# Shaping a minibinder against an acylphosphatase-like domain

A tyrosine lay at the heart of the binding site, offering both a ring to pack against and a hydroxyl for hydrogen bonds. It belonged to the β-sheet of the target, an acylphosphatase-like domain-containing protein from Drosophilinae. Every structure and effect described here was computed, not measured.

Target sequence: MSQELVPYPEPEKIFLIAYEMRVPEGSSAGSLLPLVTLKAEQLKVRGYITQTHCGRKVGGELEGSEVDLNQMVEWLMEKARPKVDDGSSNQKMAEVRFSPRKVQSGAKYDDFFYC

Starting 90-residue minibinder: NVVEEVKSILRKVLNGEMSKDEASRRIEEILSNLVPGVELMVGLADKNNRLRLRVSESDVEKYEEDRRKLAEVLEEAERESGVPTILSGI

Here is the predicted structure of the unmutated complex.
């Protein structure tokens, strides 16, 4: 039976994802940017959010631990859901897209801000 | 040409001659003409007295050559203006 000592715990991995989200009807990019920023700060997610010229889409990057990013992604998906289910049985999922996650060797961002 | 246009706008923001919102619109327009059909999200932030440019691109896998062009322009504009710039996308 091996008696190897377990080394120090591995540092928590840092992940980076890119995202974009269509601004829901009844909302504006102007109100969405600060809202996303506040949530990211609450979850200790770094990155940024900005918008298209016309304000129809927002997007940027999210950076943090796997757990924190999972929570942020779930929150964004809920925010992007249509406000009213109109009875369609094939309701589209949230209108937000994410890149594959990328493991970072170090933090790219030190805060989350909107532009 | 595109690099000089972007650099000129960034300089105007640094000099207080143009607002960040107006500069973001103009840079988005310039870059959209460089890579027509690619949807871009362009933002400028001045946090901690440091101006920063962020550009996010949709559908990067469909527009790999266009992303290369964007990256080249933005990298050179950053070098010439001193404004840190990030290109992101999905």
């Amino acid at each position: 039976m091996s008696q190897e000592l377990v080394p120090y715990p591995e540092p928590e991995k840092i992940f980076l994802i890119a995202y974009e989200m269509r601004v829901p009807e009844g909302s504006s990019a102007g109100s969405l940017l600060p809202l996303v920023t506040l949530k990211a700060e609450q979850l200790k997610v770094r990155g940024y959010i900005t918008q298209t010229h016309c304000g129809r889409k927002v997007g940027g990057e999210l950076e943090g631990s796997e757990v924190d990013l999972n929570q942020m992604v779930e929150w964004l998906m809920e925010k992007a859901r249509p406000k009213v289910d109109d009875g369609s049985s094939n309701q589209k999922m949230a209108e937000v897209r994410f890149s594959p996650r990328k493991v970072q060797s170090g933090a790219k961002y030190d805060d989350f801000f909107y532009c | 040409n595109v690099v000089e246009e972007v650099k000129s706008i960034l300089r105007k923001v640094l000099n207080g001659e143009m607002s960040k919102d107006e500069a973001s619109r103009r840079i988005e327009e310039i870059l959209s003409n460089l890579v027509p059909g690619v949807e871009l999200m362009v933002g400028l932030a001045d946090k901690n007295n440091r101006l920063r440019l962020r550009v996010s691109e949709s559908d990067v896998e469909k527009y790999e050559e266009d992303r290369r062009k964007l990256a080249e322009v933005l990298e050179e504009a950053e070098r010439e203006s001193g404004v840190p710039t990030i290109l992101s996308g999905i």

The binder met the target mainly through three strands. Residues below are the binder's unless marked as the target's.

1. The predicted outcome for S to R at position 88 with I to V at position 90 was a large loss against the starting design. In strand 3, S88 had hydrogen-bonded to target Y48 and E61, while I90 had covered target A18 to E20 and R97 to S99. No reliable complex emerged, so crowding by arginine and poorer coverage by valine remained guesses.

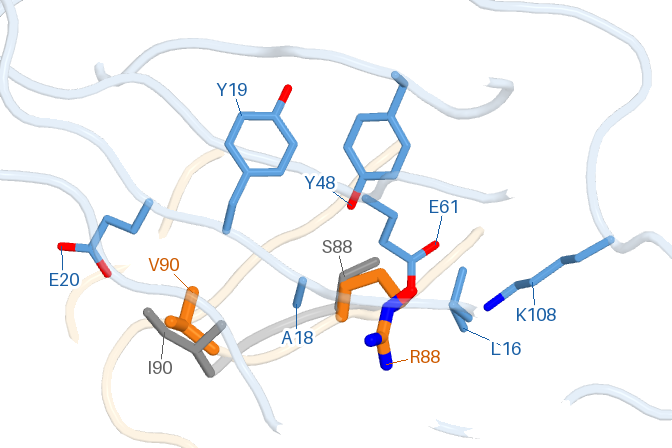
S to R at position 88 and I to V at position 90, with old side chains gray, new ones orange and target residues, including A18, Y48 and E61, blue. Dashes in these pictures mark polar contacts in a single prediction; some don't hold up in repeat predictions, and the text doesn't count them.

2. Modeling L to D at position 44 with R to M at position 54 appeared to impair binding severely, leaving the binder's placement uncertain. L44 had only grazed target C115, whereas R54, in strand 2, had rested on target Y48 and F113. A charge replacing leucine may have unsettled strand 1.

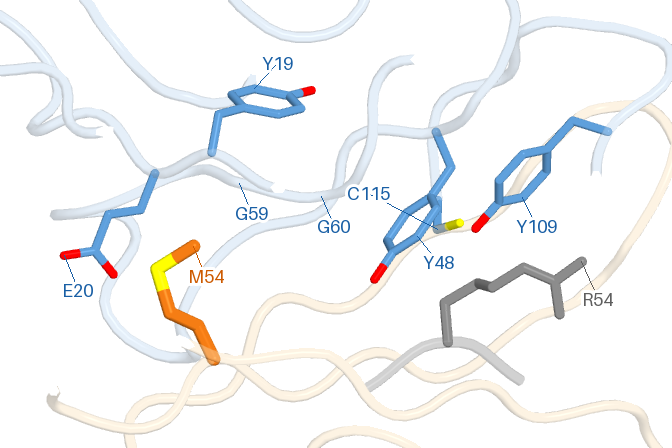
R to M at position 54, overlaid on the earlier pose near target Y48 and C115.

3. Carrying R to L at position 25 and L to F at position 40, the binder was predicted to bind far worse. Position 25, in helix 2, still leaned on target H53, and position 40 still brushed target T52. S88 lost its hydrogen bond to target E61, but the contacts hardly explained so large a drop.

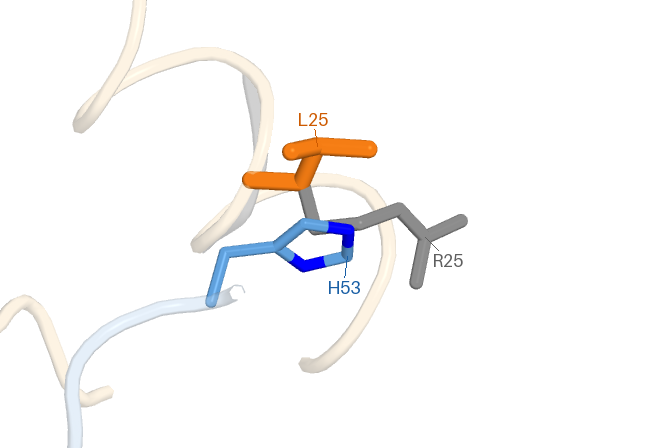
R to L at position 25, beside target H53.

4. According to the prediction, the variant with R to Y at position 25 and D to S at position 59 bound far worse than the start. It had no dependable structure. Neutral serine could not reproduce the salt bridge from loop residue D59 to target R97, though tyrosine might also have fitted poorly against target H53.

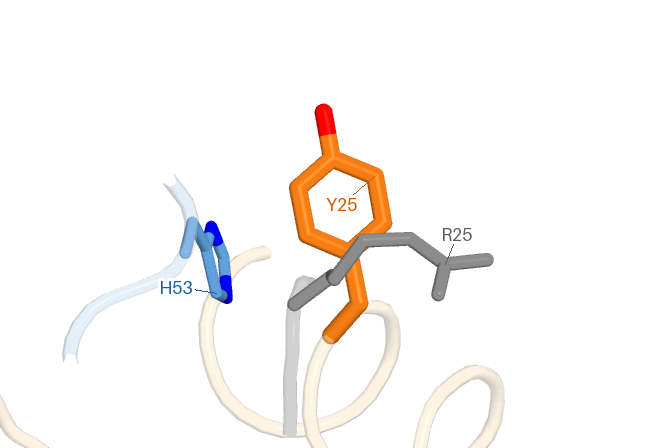
R to Y at position 25, beside target H53.

5. When S to G at position 24 and S to Y at position 56 were modeled, the complex was greatly stabilized. In strand 2, S56 had scarcely reached the target. Y56 lay against target Y19, E20, G59 and G60, hydrogen-bonding to target E20 and the backbone of target Y19. Glycines leave room for a flat ring, which probably mattered more than the swap at position 24, where neither residue made lasting contact. Despite lost contacts at E28 and V42, this became the best design so far, and both swaps were carried forward.

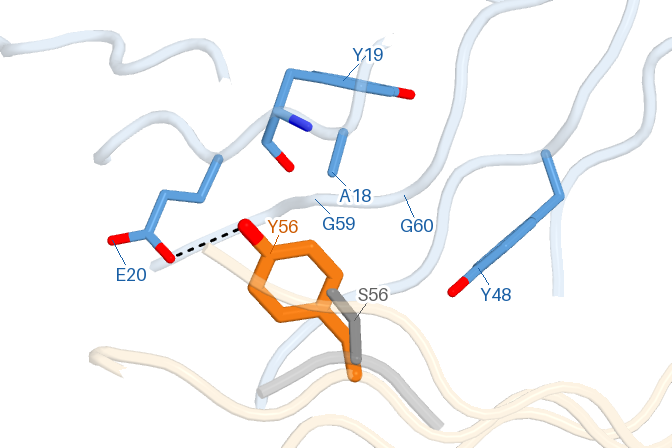
S to Y at position 56, near target Y19, E20, G59 and G60.

6. The binder with M to G at position 41 and I to N at position 86 was predicted to underperform the best design so far. From strand 1, M41 had spanned target T50 to T52 and K57 to G59, a surface glycine had no side chain to cover. N86 kept target Y109 but not K108, and Y56 lost some contacts too.

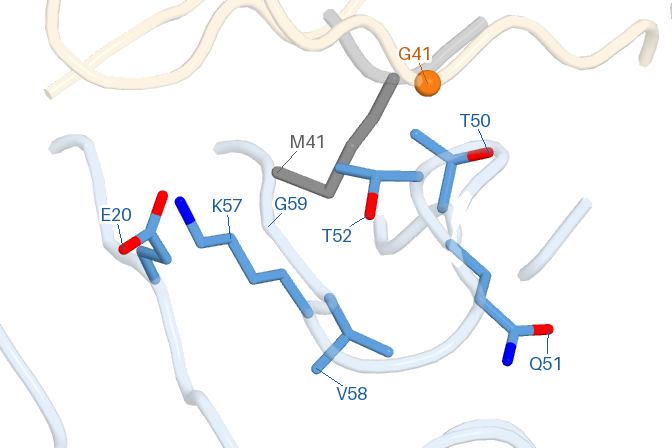
M to G at position 41, near target T50, T52 and K57.

7. For R to I at position 54 with Y to H at position 56, the computed outcome was a wash. Isoleucine retained target Y48, F113 and C115, suggesting that arginine's charge was dispensable. Histidine still covered target G59 and G60 and hydrogen-bonded to target E20 and Y48. Neither swap was kept.

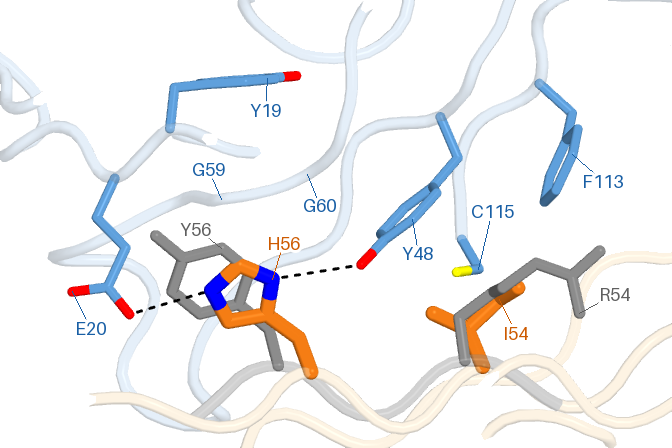
Y to H at position 56 and R to I at position 54, near target E20, Y48 and F113.

8. In the model, V to W at position 55 with Y to L at position 56 appeared to weaken binding sharply. No trustworthy arrangement was found. Leucine lacked the ring and hydroxyl that had engaged target Y19 and E20, and tryptophan may have been too bulky to replace V55, which had just skimmed target Y48.

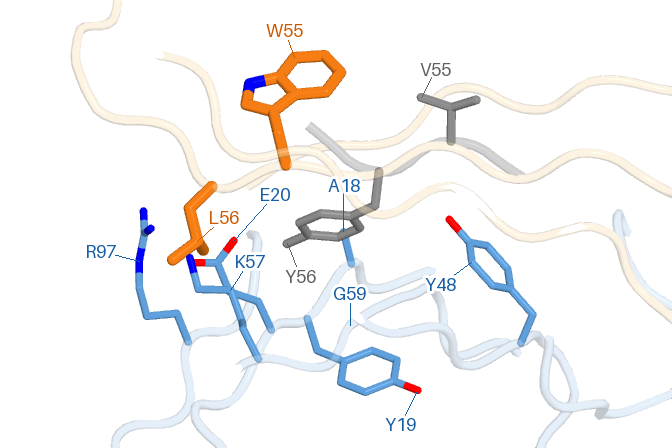
Y to L at position 56 and V to W at position 55, overlaid on the earlier pose near target Y19, E20 and Y48.

9. With S to A at position 58 and I to V at position 90, the binder was expected to bind far worse. Alanine removed the hydroxyl that had bonded to target E20 and K57, and valine shortened the side chain facing target A18 and F98. Either could have contributed, and the complex was too uncertain to inspect.

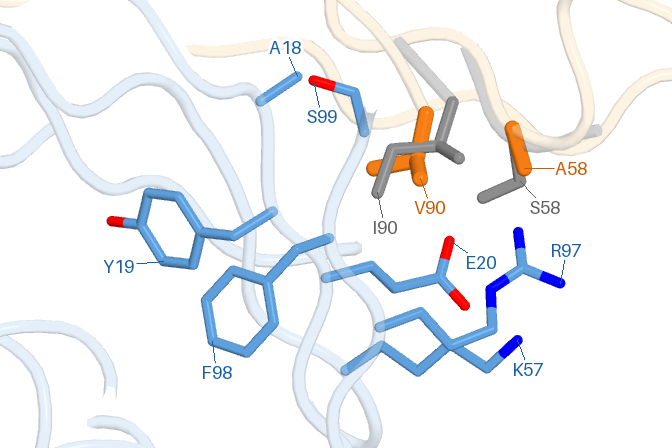
I to V at position 90 and S to A at position 58, near target E20, K57 and F98.

10. The prediction put the variant with L to W at position 44 and S to M at position 88 far below the best design so far. It did not dock convincingly. Methionine could not replace serine's hydrogen bonds to target Y48 and E61, and tryptophan may have crowded strand 1.

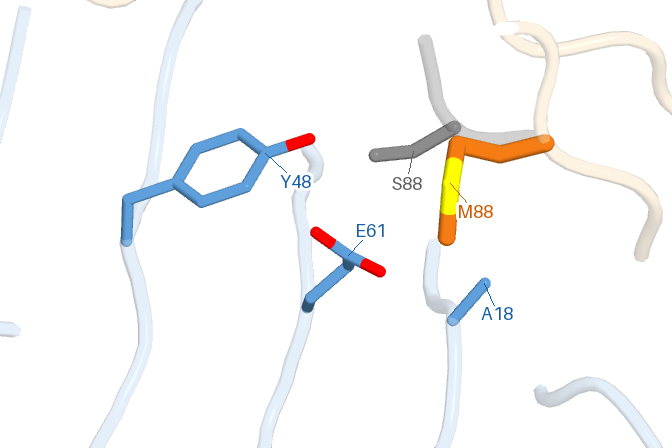
S to M at position 88, near target A18, Y48 and E61.

11. When L to Y at position 40 and V to R at position 55 were modeled, the complex was badly destabilized and lost any clear geometry. Neither original residue had much contact with the target, so the swaps perhaps disturbed the binder's own packing.

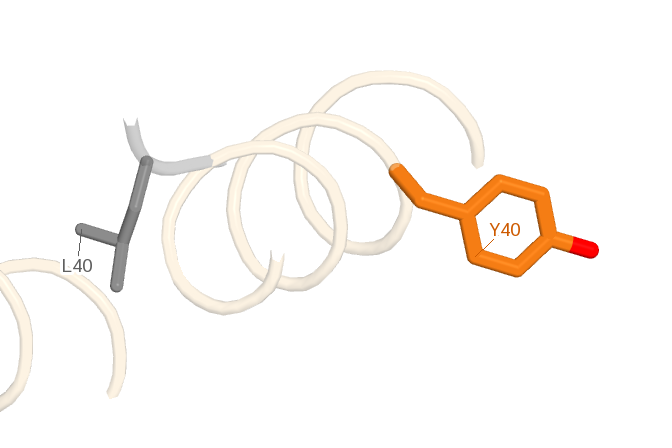
L to Y at position 40, overlaid on the earlier pose, with no target residue close enough to draw.

12. The binder with R to W at position 54 and Y to S at position 56 trailed the best design so far in predicted binding. It shifted on the target, with W54 leaving the Y48 and F113 patch there for target T50 to T52 and K57 to G59, where M41 lost contacts. S56 hydrogen-bonded to target E20 and K57 but did not replace the ring's packing.

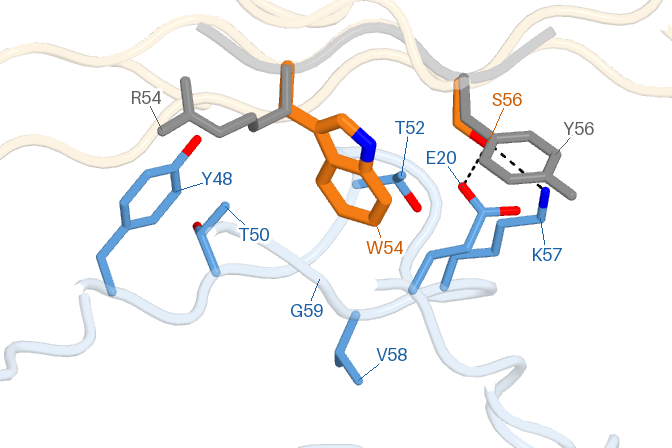
R to W at position 54 and Y to S at position 56, with the old binder overlaid on the new pose near target E20, T50 and K57.

13. The predicted result of N to H at position 48 with I to L at position 90 was a draw. Loop position 48 still only brushed target D111. Leucine, matching isoleucine in size and hydrophobicity, kept its partners and added target E20. Neither swap was retained.

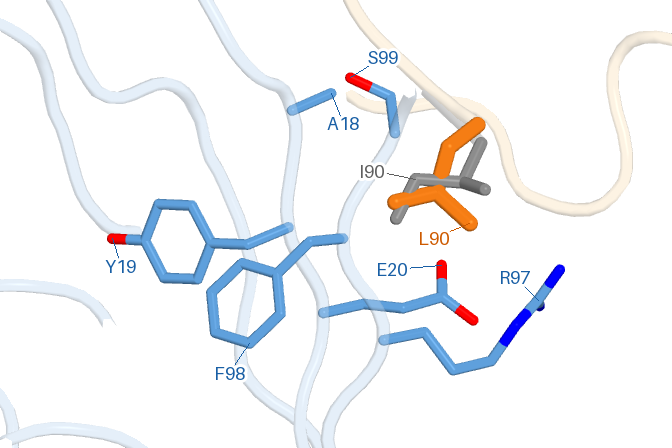
I to L at position 90, near target A18, E20 and F98.

14. As modeled, L to F at position 44 with I to R at position 90 appeared to impair binding heavily. No credible placement remained. Arginine may have been too long for isoleucine's niche or repelled by target R97, although every variant that altered L44 also fared badly.

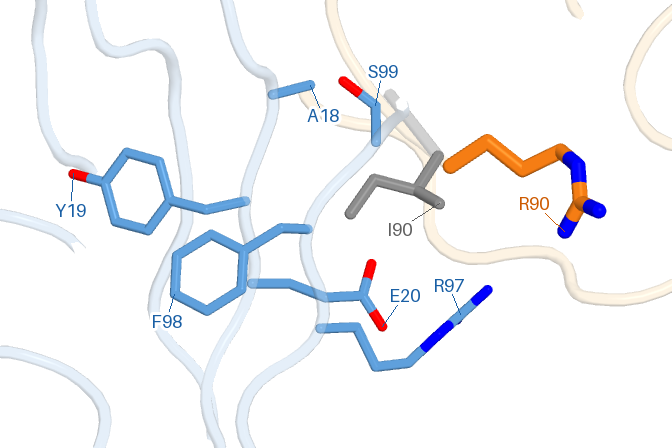
I to R at position 90, overlaid on the earlier pose near target A18, R97 and F98.

15. Carrying R to V at position 54 and R to F at position 67, the binder was predicted to bind better. V54 sat against target Y48, T50 and F113, while A45 took over the contact with target C115. K47 and I86 also reached target F113, though K47 lost its salt bridge to target D111. Compact valine may have let its neighbors settle closer, but F67, in helix 3 and without lasting target contact, could have helped indirectly. Both swaps were carried forward in the new best design so far.

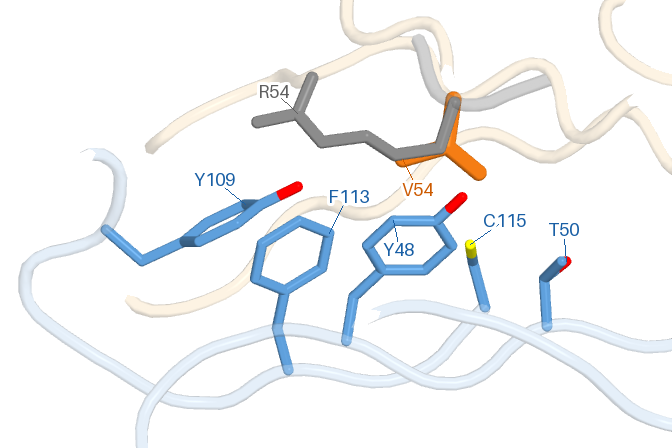
R to V at position 54, near target Y48, T50 and F113.

16. According to the prediction, the variant with A to L at position 45 and S to R at position 88 bound far worse. L45 kept target F113 and C115. R88 gained a salt bridge to target E61 but gave up the hydrogen bond to target Y48 and approached the target's K102 and K108, which likely repelled it. Salt bridges from K47 and R50 also disappeared.

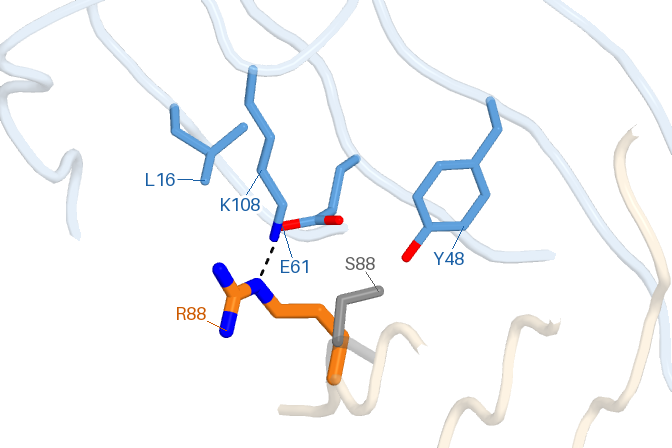
S to R at position 88, near target Y48, E61 and K108.

17. When Y to W at position 56 and S to G at position 58 were modeled, the stability of the complex was about unchanged. Tryptophan preserved the backbone hydrogen bond to target Y19 and packing against target E20 and G60. Position 58 lost target E20 and D59 lost target R97, perhaps offset by new contacts from M41 and L87. The swaps were not kept.

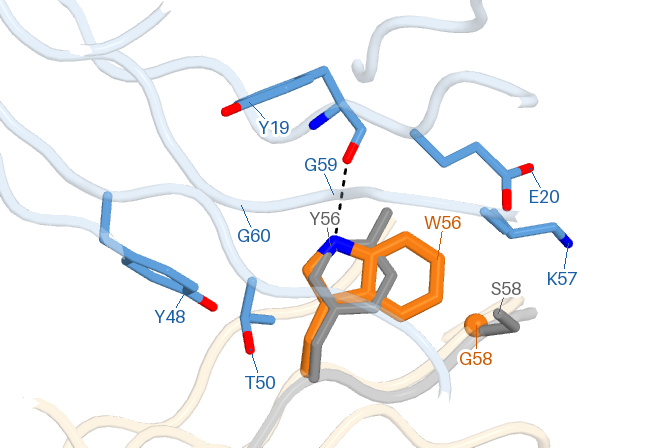
Y to W at position 56 and S to G at position 58, near target Y19, E20 and G60.

18. The binder with G to S at position 43 and V to I at position 54 was predicted to fall far short of the best design so far. Its position on the target was unresolved. Isoleucine had been tolerated in variant 7, albeit with different neighbors, so suspicion fell on serine, which may have lacked room near target T50 and C115.

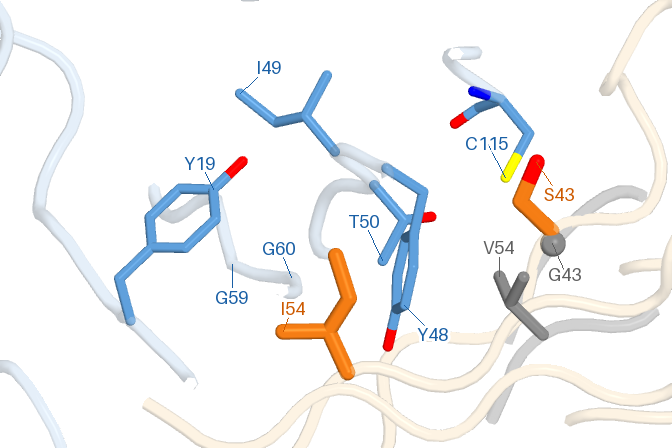
V to I at position 54 and G to S at position 43, overlaid on the earlier pose near target Y48, T50 and C115.

Variant 15 was the overall best, with a confidently modeled interface and predicted binding far better than the start. It carried G24, V54, Y56 and F67.

Final sequence: NVVEEVKSILRKVLNGEMSKDEAGRRIEEILSNLVPGVELMVGLADKNNRLRLVVYESDVEKYEEDFRKLAEVLEEAERESGVPTILSGI

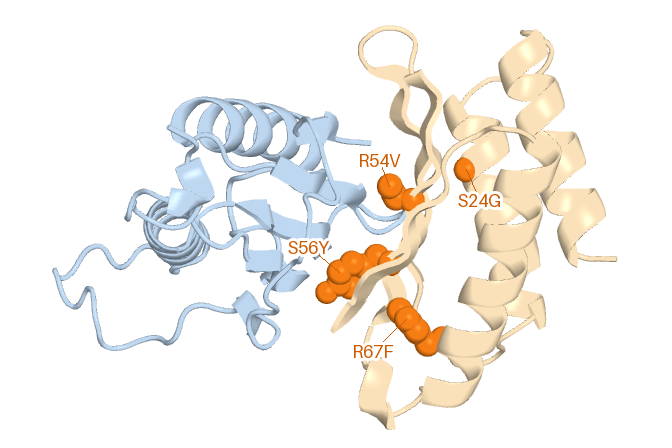
The final complex, with the target pale blue, the binder pale orange and side chains that differ from the start as orange spheres.

Because swaps came in pairs, each preference remained an inference. The predictions favored an aromatic hydrogen-bond donor at position 56, over target E20 and G60, and a compact hydrophobic residue at 54, against target Y48 and F113. They also favored methionine at 41, isoleucine or leucine at 90, and a small hydroxyl at 88 facing target Y48. Around this core, E39 and D59 paired with the target's basic residues, and K47, R50 and R52 with its acidic ones. The predictions argued against losing the ring at 56, long side chains at 88, valine or arginine at 90, and disturbing R25, L40, G43, L44 or V55, even though the last four hardly met the target.